Researcher: The target is an SCP domain-containing protein from Rhodobacterales.

Target sequence: MTRIFLLAAAAAVTLSACAPSPLTTTEPRLGADGQPLPRVYNISRADESRILYRMLDSVNALRSQQRLASLELNSQLRAAAATHSRDMSVQNRPWAFGSDGSSPLDRVRNAGYTGEFLGQAISESFETELQTLEAWMDEPGPREIILDPQAREMGFAWLQEPGGKIWWTLVTGAPAGSGAQIAGL

Starting minibinder: MRSKKERVEEIIARLDDLLENGEFEDEEDKENLREIKALVESIYRERGEDLTEETIAEIVRKYRSRFEGYNPRYRQIFEEFLLIYFRQ

Predicted structure:
Amino acid sequence: MTRIFLLAAAAAVTLSACAPSPLTTTEPRLGADGQPLPRVYNISRADESRILYRMLDSVNALRSQQRLASLELNSQLRAAAATHSRDMSVQNRPWAFGSDGSSPLDRVRNAGYTGEFLGQAISESFETELQTLEAWMDEPGPREIILDPQAREMGFAWLQEPGGKIWWTLVTGAPAGSGAQIAGL
Amino acid sequence: MRSKKERVEEIIARLDDLLENGEFEDEEDKENLREIKALVESIYRERGEDLTEETIAEIVRKYRSRFEGYNPRYRQIFEEFLLIYFRQ
Repeated sequence: MTRIFLLAAAAAVTLSACAPSPLTTTEPRLGADGQPLPRVYNISRADESRILYRMLDSVNALRSQQRLASLELNSQLRAAAATHSRDMSVQNRPWAFGSDGSSPLDRVRNAGYTGEFLGQAISESFETELQTLEAWMDEPGPREIILDPQAREMGFAWLQEPGGKIWWTLVTGAPAGSGAQIAGL
Repeated sequence: MRSKKERVEEIIARLDDLLENGEFEDEEDKENLREIKALVESIYRERGEDLTEETIAEIVRKYRSRFEGYNPRYRQIFEEFLLIYFRQ
């Protein structure tokens, strides 16, 4: 806070030399109104694969602790997740149903997924993918989706707004007729 | 794997816990939560295991704007209830 104020004061004293800005170890990102964005978790295009596989690996570590089958990435579930992350941003609402009234099941069908829809977890945050997973595991609904014994496939996507807010979507499913037998039941 | 009935009962128990132990901005906020619980119970009582995708779409359209000003958590729990019926 004080550093932003000091920069404003330095700009107002344009009659003297300015010290190097303490605002930038990196270039600050600007919002649509031209103001510096808050310090937030920023996702670059170079980070996308790492974030995707970090989430997959973390989900599968949690599932392994419960002796559940690992999930595999599915591109249709990912497309459905990406569509919904974008829609939540457009409507500015963390709603499970789309702005057009669509359900998560509608979205996976529209993406061409031929398996069975099982669950959807969503979040609105400024935090990392791992912090988002921790938050999901702290709530009964999202936790049950992550640990669903029938789940075999996962899609995971997000949209980050210029202000740093991230709309996260994870979708789970299983190939048709896979009715998983759960060891230990 | 919990049945639909068990999942609905868990939703209702969470709503009861929030009503008994939650913190509210004012009496209107608490009344909004009571309304959410009453809707969940009424829908489940009338439709039971037989909620269809089409009926749920009608419910979503009917109540979406009504919940705009509510605490987002109440709407989130209502959606969790509806989504019980979409799991295949």

Modeller: Every structure and outcome here is computed rather than measured, so treat each as a plausible guess.

Researcher: Would the binder's Q88Y variant bind the target more weakly than the starting design, or more strongly?

Modeller: Far more weakly, by prediction. The binder's terminal Q88 rests against target E116 and hydrogen-bonds to the backbone of target F117. With tyrosine, the binder cannot be placed reliably. The ring may be too bulky for that arrangement.

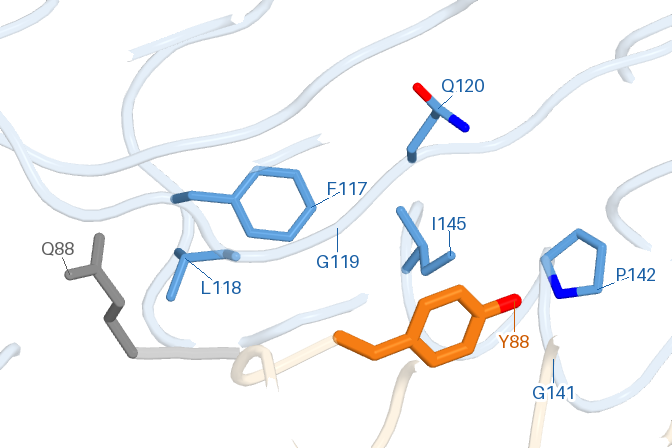
Q88Y overlaid on the earlier pose near target F117 and L118, with the old side chain gray, the new one orange and target residues blue. Each close-up shows one of several predicted models, with close polar atoms joined by dashes; only those that persist from model to model count as bonds in the text.

Researcher: Do E79K, F86N and Q88E make the binder stickier?

Modeller: No, it is predicted to be much less sticky, with no dependable placement. Originally, binder E79 lies against target W95, A96 and F97, and binder F86 against target F97, S103, L105 and F117. Polar asparagine probably suits that largely oily patch poorly, but the charge changes at 79 and 88 could also matter.

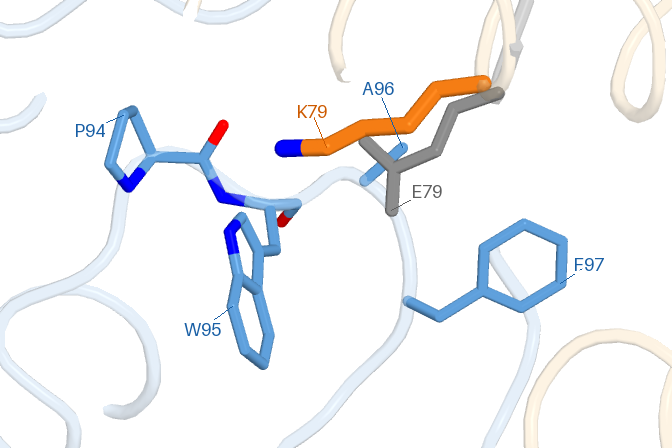
E79K overlaid on the earlier pose, with target W95, A96 and F97.

Researcher: What is the impact of R75Q, L83E and F86M on binding strength?

Modeller: Predicted strength falls sharply, and the binding position becomes uncertain. In the starting design's fourth helix, R75 touches target W95, while L83 and F86 flank target F97. Putting a charge where L83 meets target P104 is a plausible cost, though no mutation is isolated.

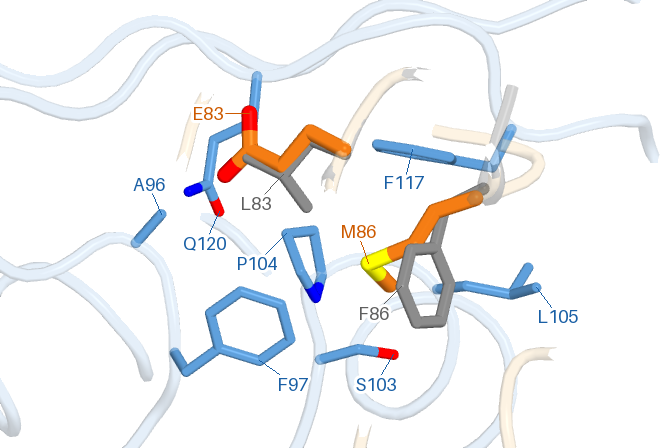
F86M and L83E overlaid on the earlier pose, with target F97, P104 and F117.

Researcher: Would E10R, E68S and E79M together bind more weakly or more strongly?

Modeller: Probably neither; the predictions are roughly equal, so the starting design stays. Binder R10 turns a like-charge pairing with target E144 into a salt bridge, but binder R2 and R7 lose their bridges to it. Binder S68 gives up the bridge to target R93, and binder M79 stays against target W95 and A96 without the hydrogen bond to A96. Gains and losses may cancel.

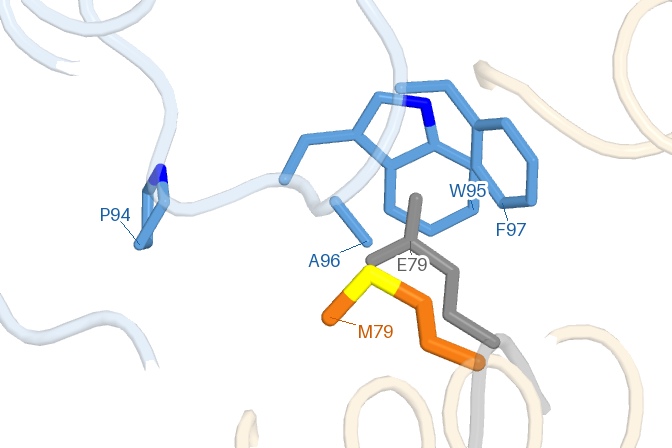
E79M with target W95, A96 and F97.

Researcher: Do E53P, R64A and Q88N make it stickier?

Modeller: No, far less sticky in the prediction, and the binder shifts. Its third helix loses E53's salt bridge to target R109 and R64's contacts with target W95 and G98. Binder N88 hydrogen-bonds to target E116 instead of the F117 backbone. Any of these losses could contribute.

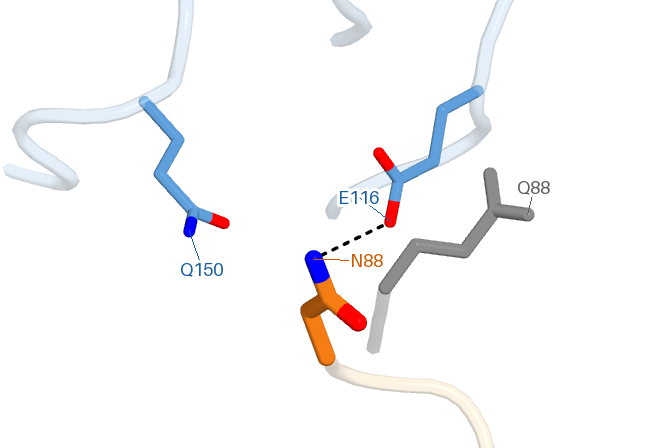
Q88N with target E116 and Q150, the old binder overlaid on the new pose.

Researcher: How do E53I, I56V and L82K affect binding strength?

Modeller: Computed strength drops greatly, and no reliable complex emerges. Binder I56 and L82 both lie against target F97, so shortening one and charging the other may spoil the ring's nonpolar surroundings. Isoleucine also cannot replace binder E53's salt bridge to target R109.

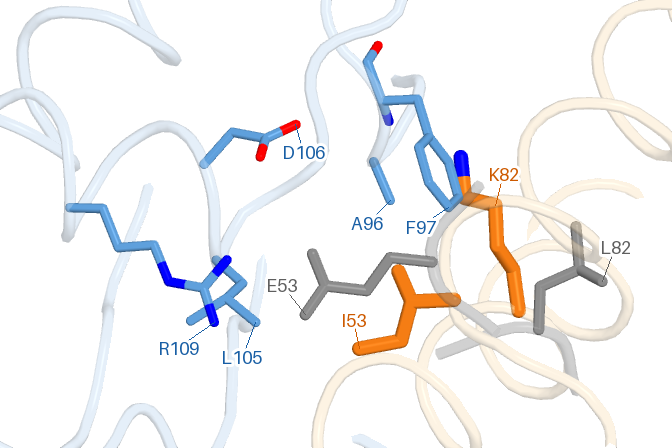
E53I and L82K overlaid on the earlier pose, with target F97, D106 and R109.

Researcher: Would R75M alone bind more weakly or more strongly?

Modeller: More weakly, according to the prediction. Methionine still touches target W95, as arginine does, so the local contact doesn't explain it. Elsewhere, binder R64 gains contacts, but binder E68, F86 and Q88 lose interactions with target R93, F97 and F117, respectively.

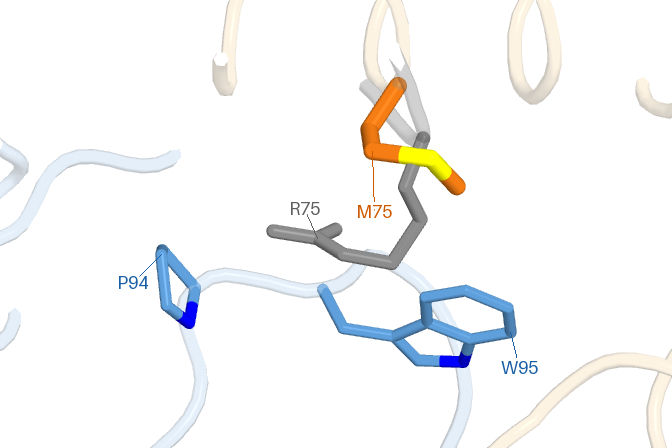
R75M with target P94 and W95.

Researcher: Do R64F, R75W and Q88Y make the binder stickier?

Modeller: No, it is expected to be much less sticky, and its placement is unresolved. Aromatic rings replace the flexible binder arginines beside target W95 and might crowd it. However, Q88Y is very damaging alone, so this says little about the other mutations.

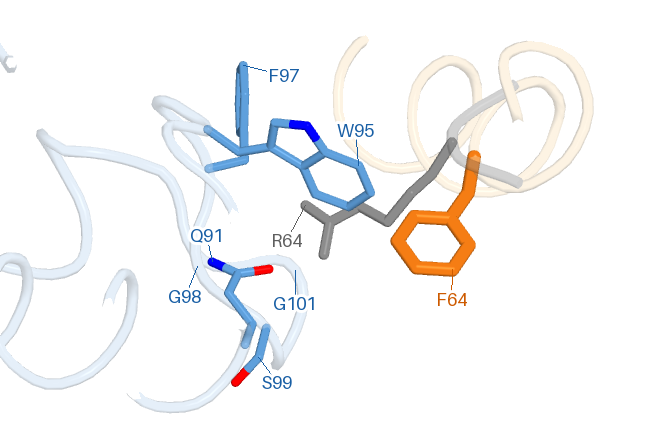
R64F overlaid on the earlier pose, with target Q91, W95 and G98.

Researcher: What does E79Q do to binding strength?

Modeller: Predicted strength increases, making this the best design so far. Like glutamate, binder Q79 lies against target W95 and A96 and hydrogen-bonds to the A96 backbone, though it no longer touches target F97. A neutral amide may be cheaper to shield from water here than a charge. Among other adjustments, binder V60 reaches target W95 and binder S65 hydrogen-bonds to target R93.

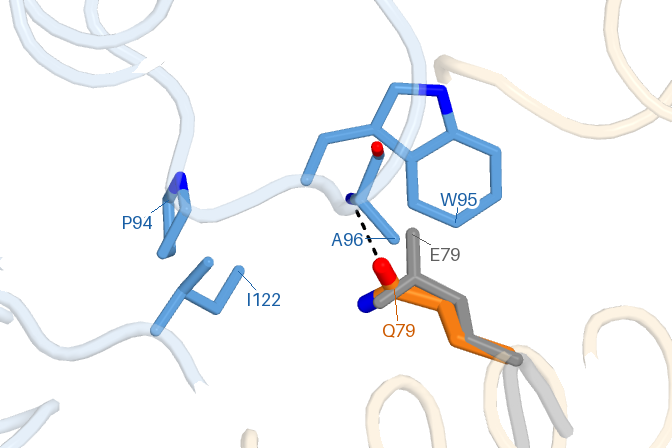
E79Q with target P94, W95 and A96, the old binder overlaid on the new pose.

Researcher: With E79Q carried forward, would adding E25R, N71E and L83K weaken binding or strengthen it?

Modeller: Weaken it greatly, by prediction, leaving no trustworthy pose. Binder E25 has no lasting target contact and binder N71 only grazes target T2, whereas binder L83 sits against target A96, F97 and P104. That makes L83K the likeliest cause. Variants with either charge there have now fared badly, though always alongside other mutations.

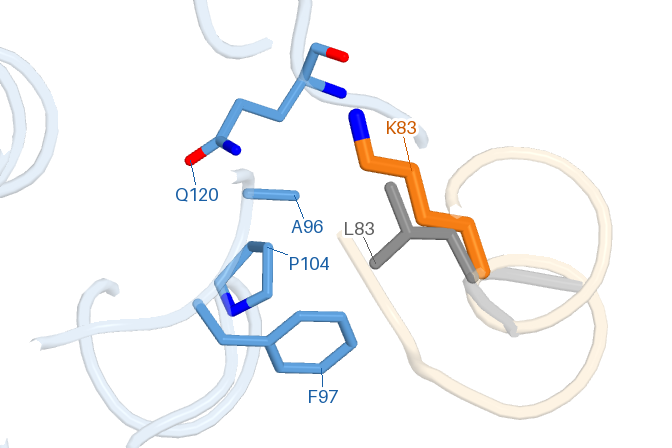
L83K overlaid on the earlier pose, with target A96, F97 and P104.

Researcher: Do E10K, E80Y and F86L make the E79Q design stickier?

Modeller: Yes, it is predicted to be stickier, and becomes the best design so far. Where binder E80 only brushes target G141 and P142, Y80 settles against them and target A121 and I145, and hydrogen-bonds to the target's I122 backbone. Tyrosine seems suited to this patch, offering both a broad ring and a polar tip.

Binder K10 forms a salt bridge with target E144, and the smaller binder L86 keeps target F97 and F117 while releasing S103 and L105. The pose shifts, with binder R7 switching from target E144 to D148 and binder R14 pairing with target E139. No single mutation can take the credit.

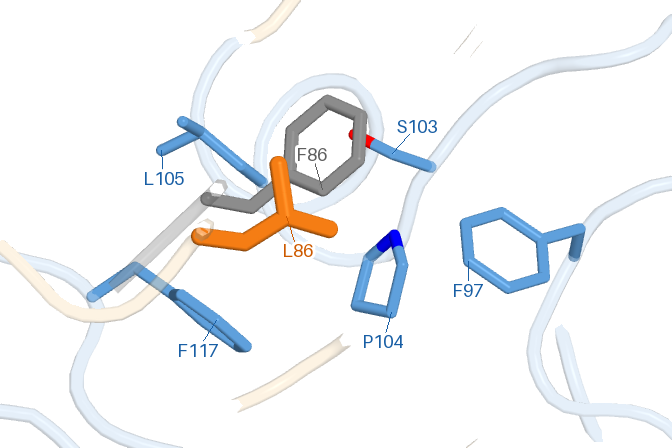
F86L with target F97, L105 and F117.

Researcher: Keeping those mutations too, what is the impact of R7Y, R64W and R87N?

Modeller: Modelled binding strength decreases steeply. Binder R7 and R87 both give up salt bridges to target D148, and W64 trades hydrogen bonds with target Q91 and R93 for contact with P94 and W95. As the pose shifts, binder R2 also loses target E144. The new side chains all touch the target, but apparently cannot replace those polar interactions.

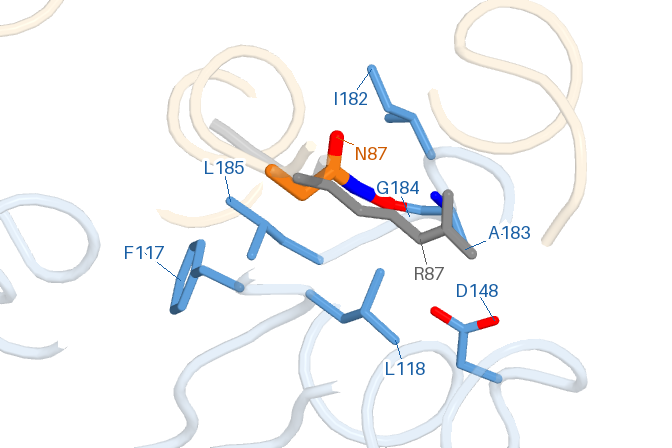
R87N with target F117, L118 and D148.

Researcher: Would R2I, Q76I and L86V bind more weakly than the best design so far, or more strongly?

Modeller: More weakly, the prediction suggests. Binder I2 only skims target E144, where arginine makes a salt bridge, and binder I76 touches target P94 without glutamine's hydrogen bond to its backbone. Binder R7's bridge to target D148 also goes. Binder V86 retains target F97 and F117, so the polar losses seem the likelier explanation.

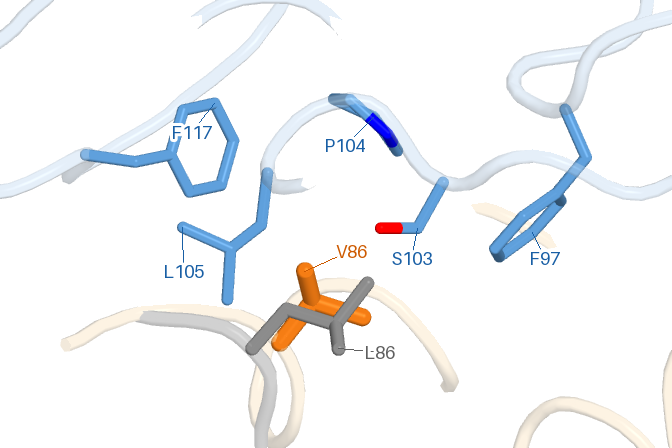
L86V with target F97, L105 and F117.

Researcher: Do R64Y, Y80E and Q88R make it stickier?

Modeller: No, less sticky, as modelled, with a shifted pose. Binder Y64 keeps the hydrogen bonds to target Q91 and R93, but returning to E80 leaves only a glancing contact with target G141 and P142. Binder R88 loses the bonds to the target's F117 backbone and brings positive charge near target R109. Either of those last mutations could account for the decline.

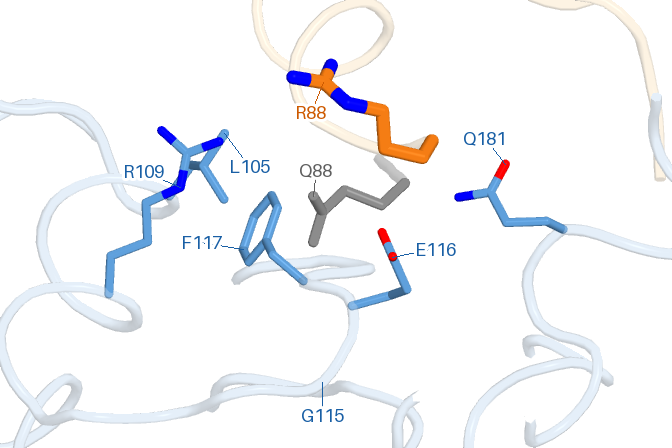
Q88R with target R109, E116 and F117.

Researcher: How do E53D, L83R and R87K change binding strength?

Modeller: It is predicted to decrease greatly, with the binder in a different pose. Binder D53 and K87 keep their charges but lose the bridges to target R109 and D148. Binder R83 leaves leucine's site at target A96, P104 and Q120 and pairs with target E124, near the target's like-charged K165. This again suggests that the leucine site tolerates charge poorly.

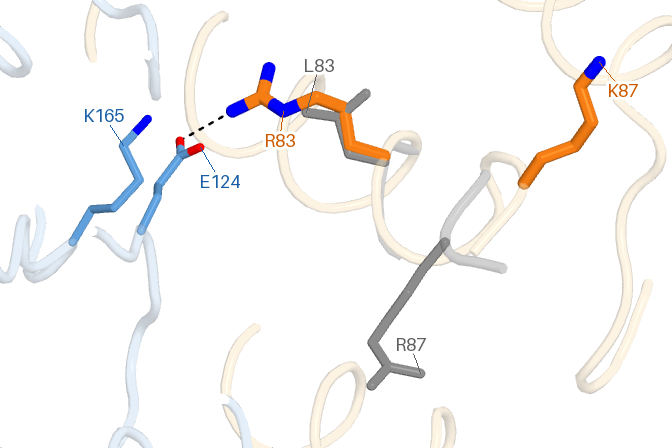
L83R and R87K with target E124 and K165, the old binder overlaid on the new pose.

Researcher: Would M1F, R7Y and E68M give weaker binding or stronger?

Modeller: Much weaker binding is expected, and no convincing arrangement emerges. The mutations remove the charges that link binder R7 to target D148 and binder E68 to target R93, and replace binder M1 beside target Q150. The missing salt bridges are a plausible cause, though their separate effects are unknown.

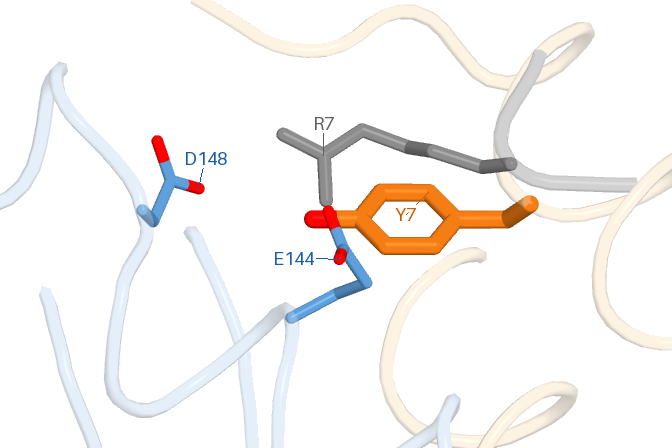
R7Y overlaid on the earlier pose, with target E144 and D148.

Researcher: Which design is best overall?

Modeller: The one carrying E10K, E79Q, E80Y and F86L. It is predicted to bind far better than the start, and its interface is modelled with confidence.

Final sequence: MRSKKERVEKIIARLDDLLENGEFEDEEDKENLREIKALVESIYRERGEDLTEETIAEIVRKYRSRFEGYNPRYRQIFQYFLLIYLRQ

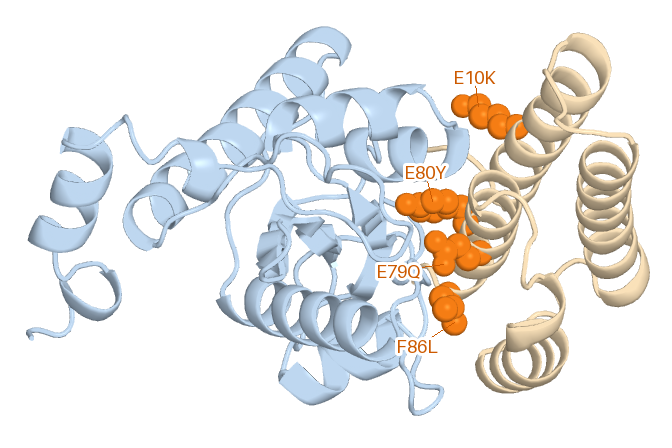
The whole final complex, with the target pale blue, the binder pale orange and side chains that differ from the start as orange spheres.

Researcher: What does this target want from a binder?

Modeller: The predictions favor a nonpolar center, with binder I56, V60, L82 and L86 around target F97, and binder L83 against target A96 and P104. Beside it they favor neutral Q79 at target W95 and A96, the only improvement traced to a single mutation. Binder Y80 covers the target patch around P142 and I145, although its benefit comes together with K10 and L86.

Around that center, they favor complementary charges: positive binder residues at 2, 7, 10, 14, 73 and 87 facing target E139, E144 and D148, and binder glutamates at 53 and 68 facing target R109 and R93. They also favor keeping binder R75, and binder Q88 bonded to the target's F117 backbone.

The clearest things to avoid are Q88Y and R75M, each predicted to weaken binding alone. Less directly, the combined variants argue against charges at binder positions 82 and 83, asparagine at 86, and trading the salt bridges to target E144 and D148 for nonpolar contact.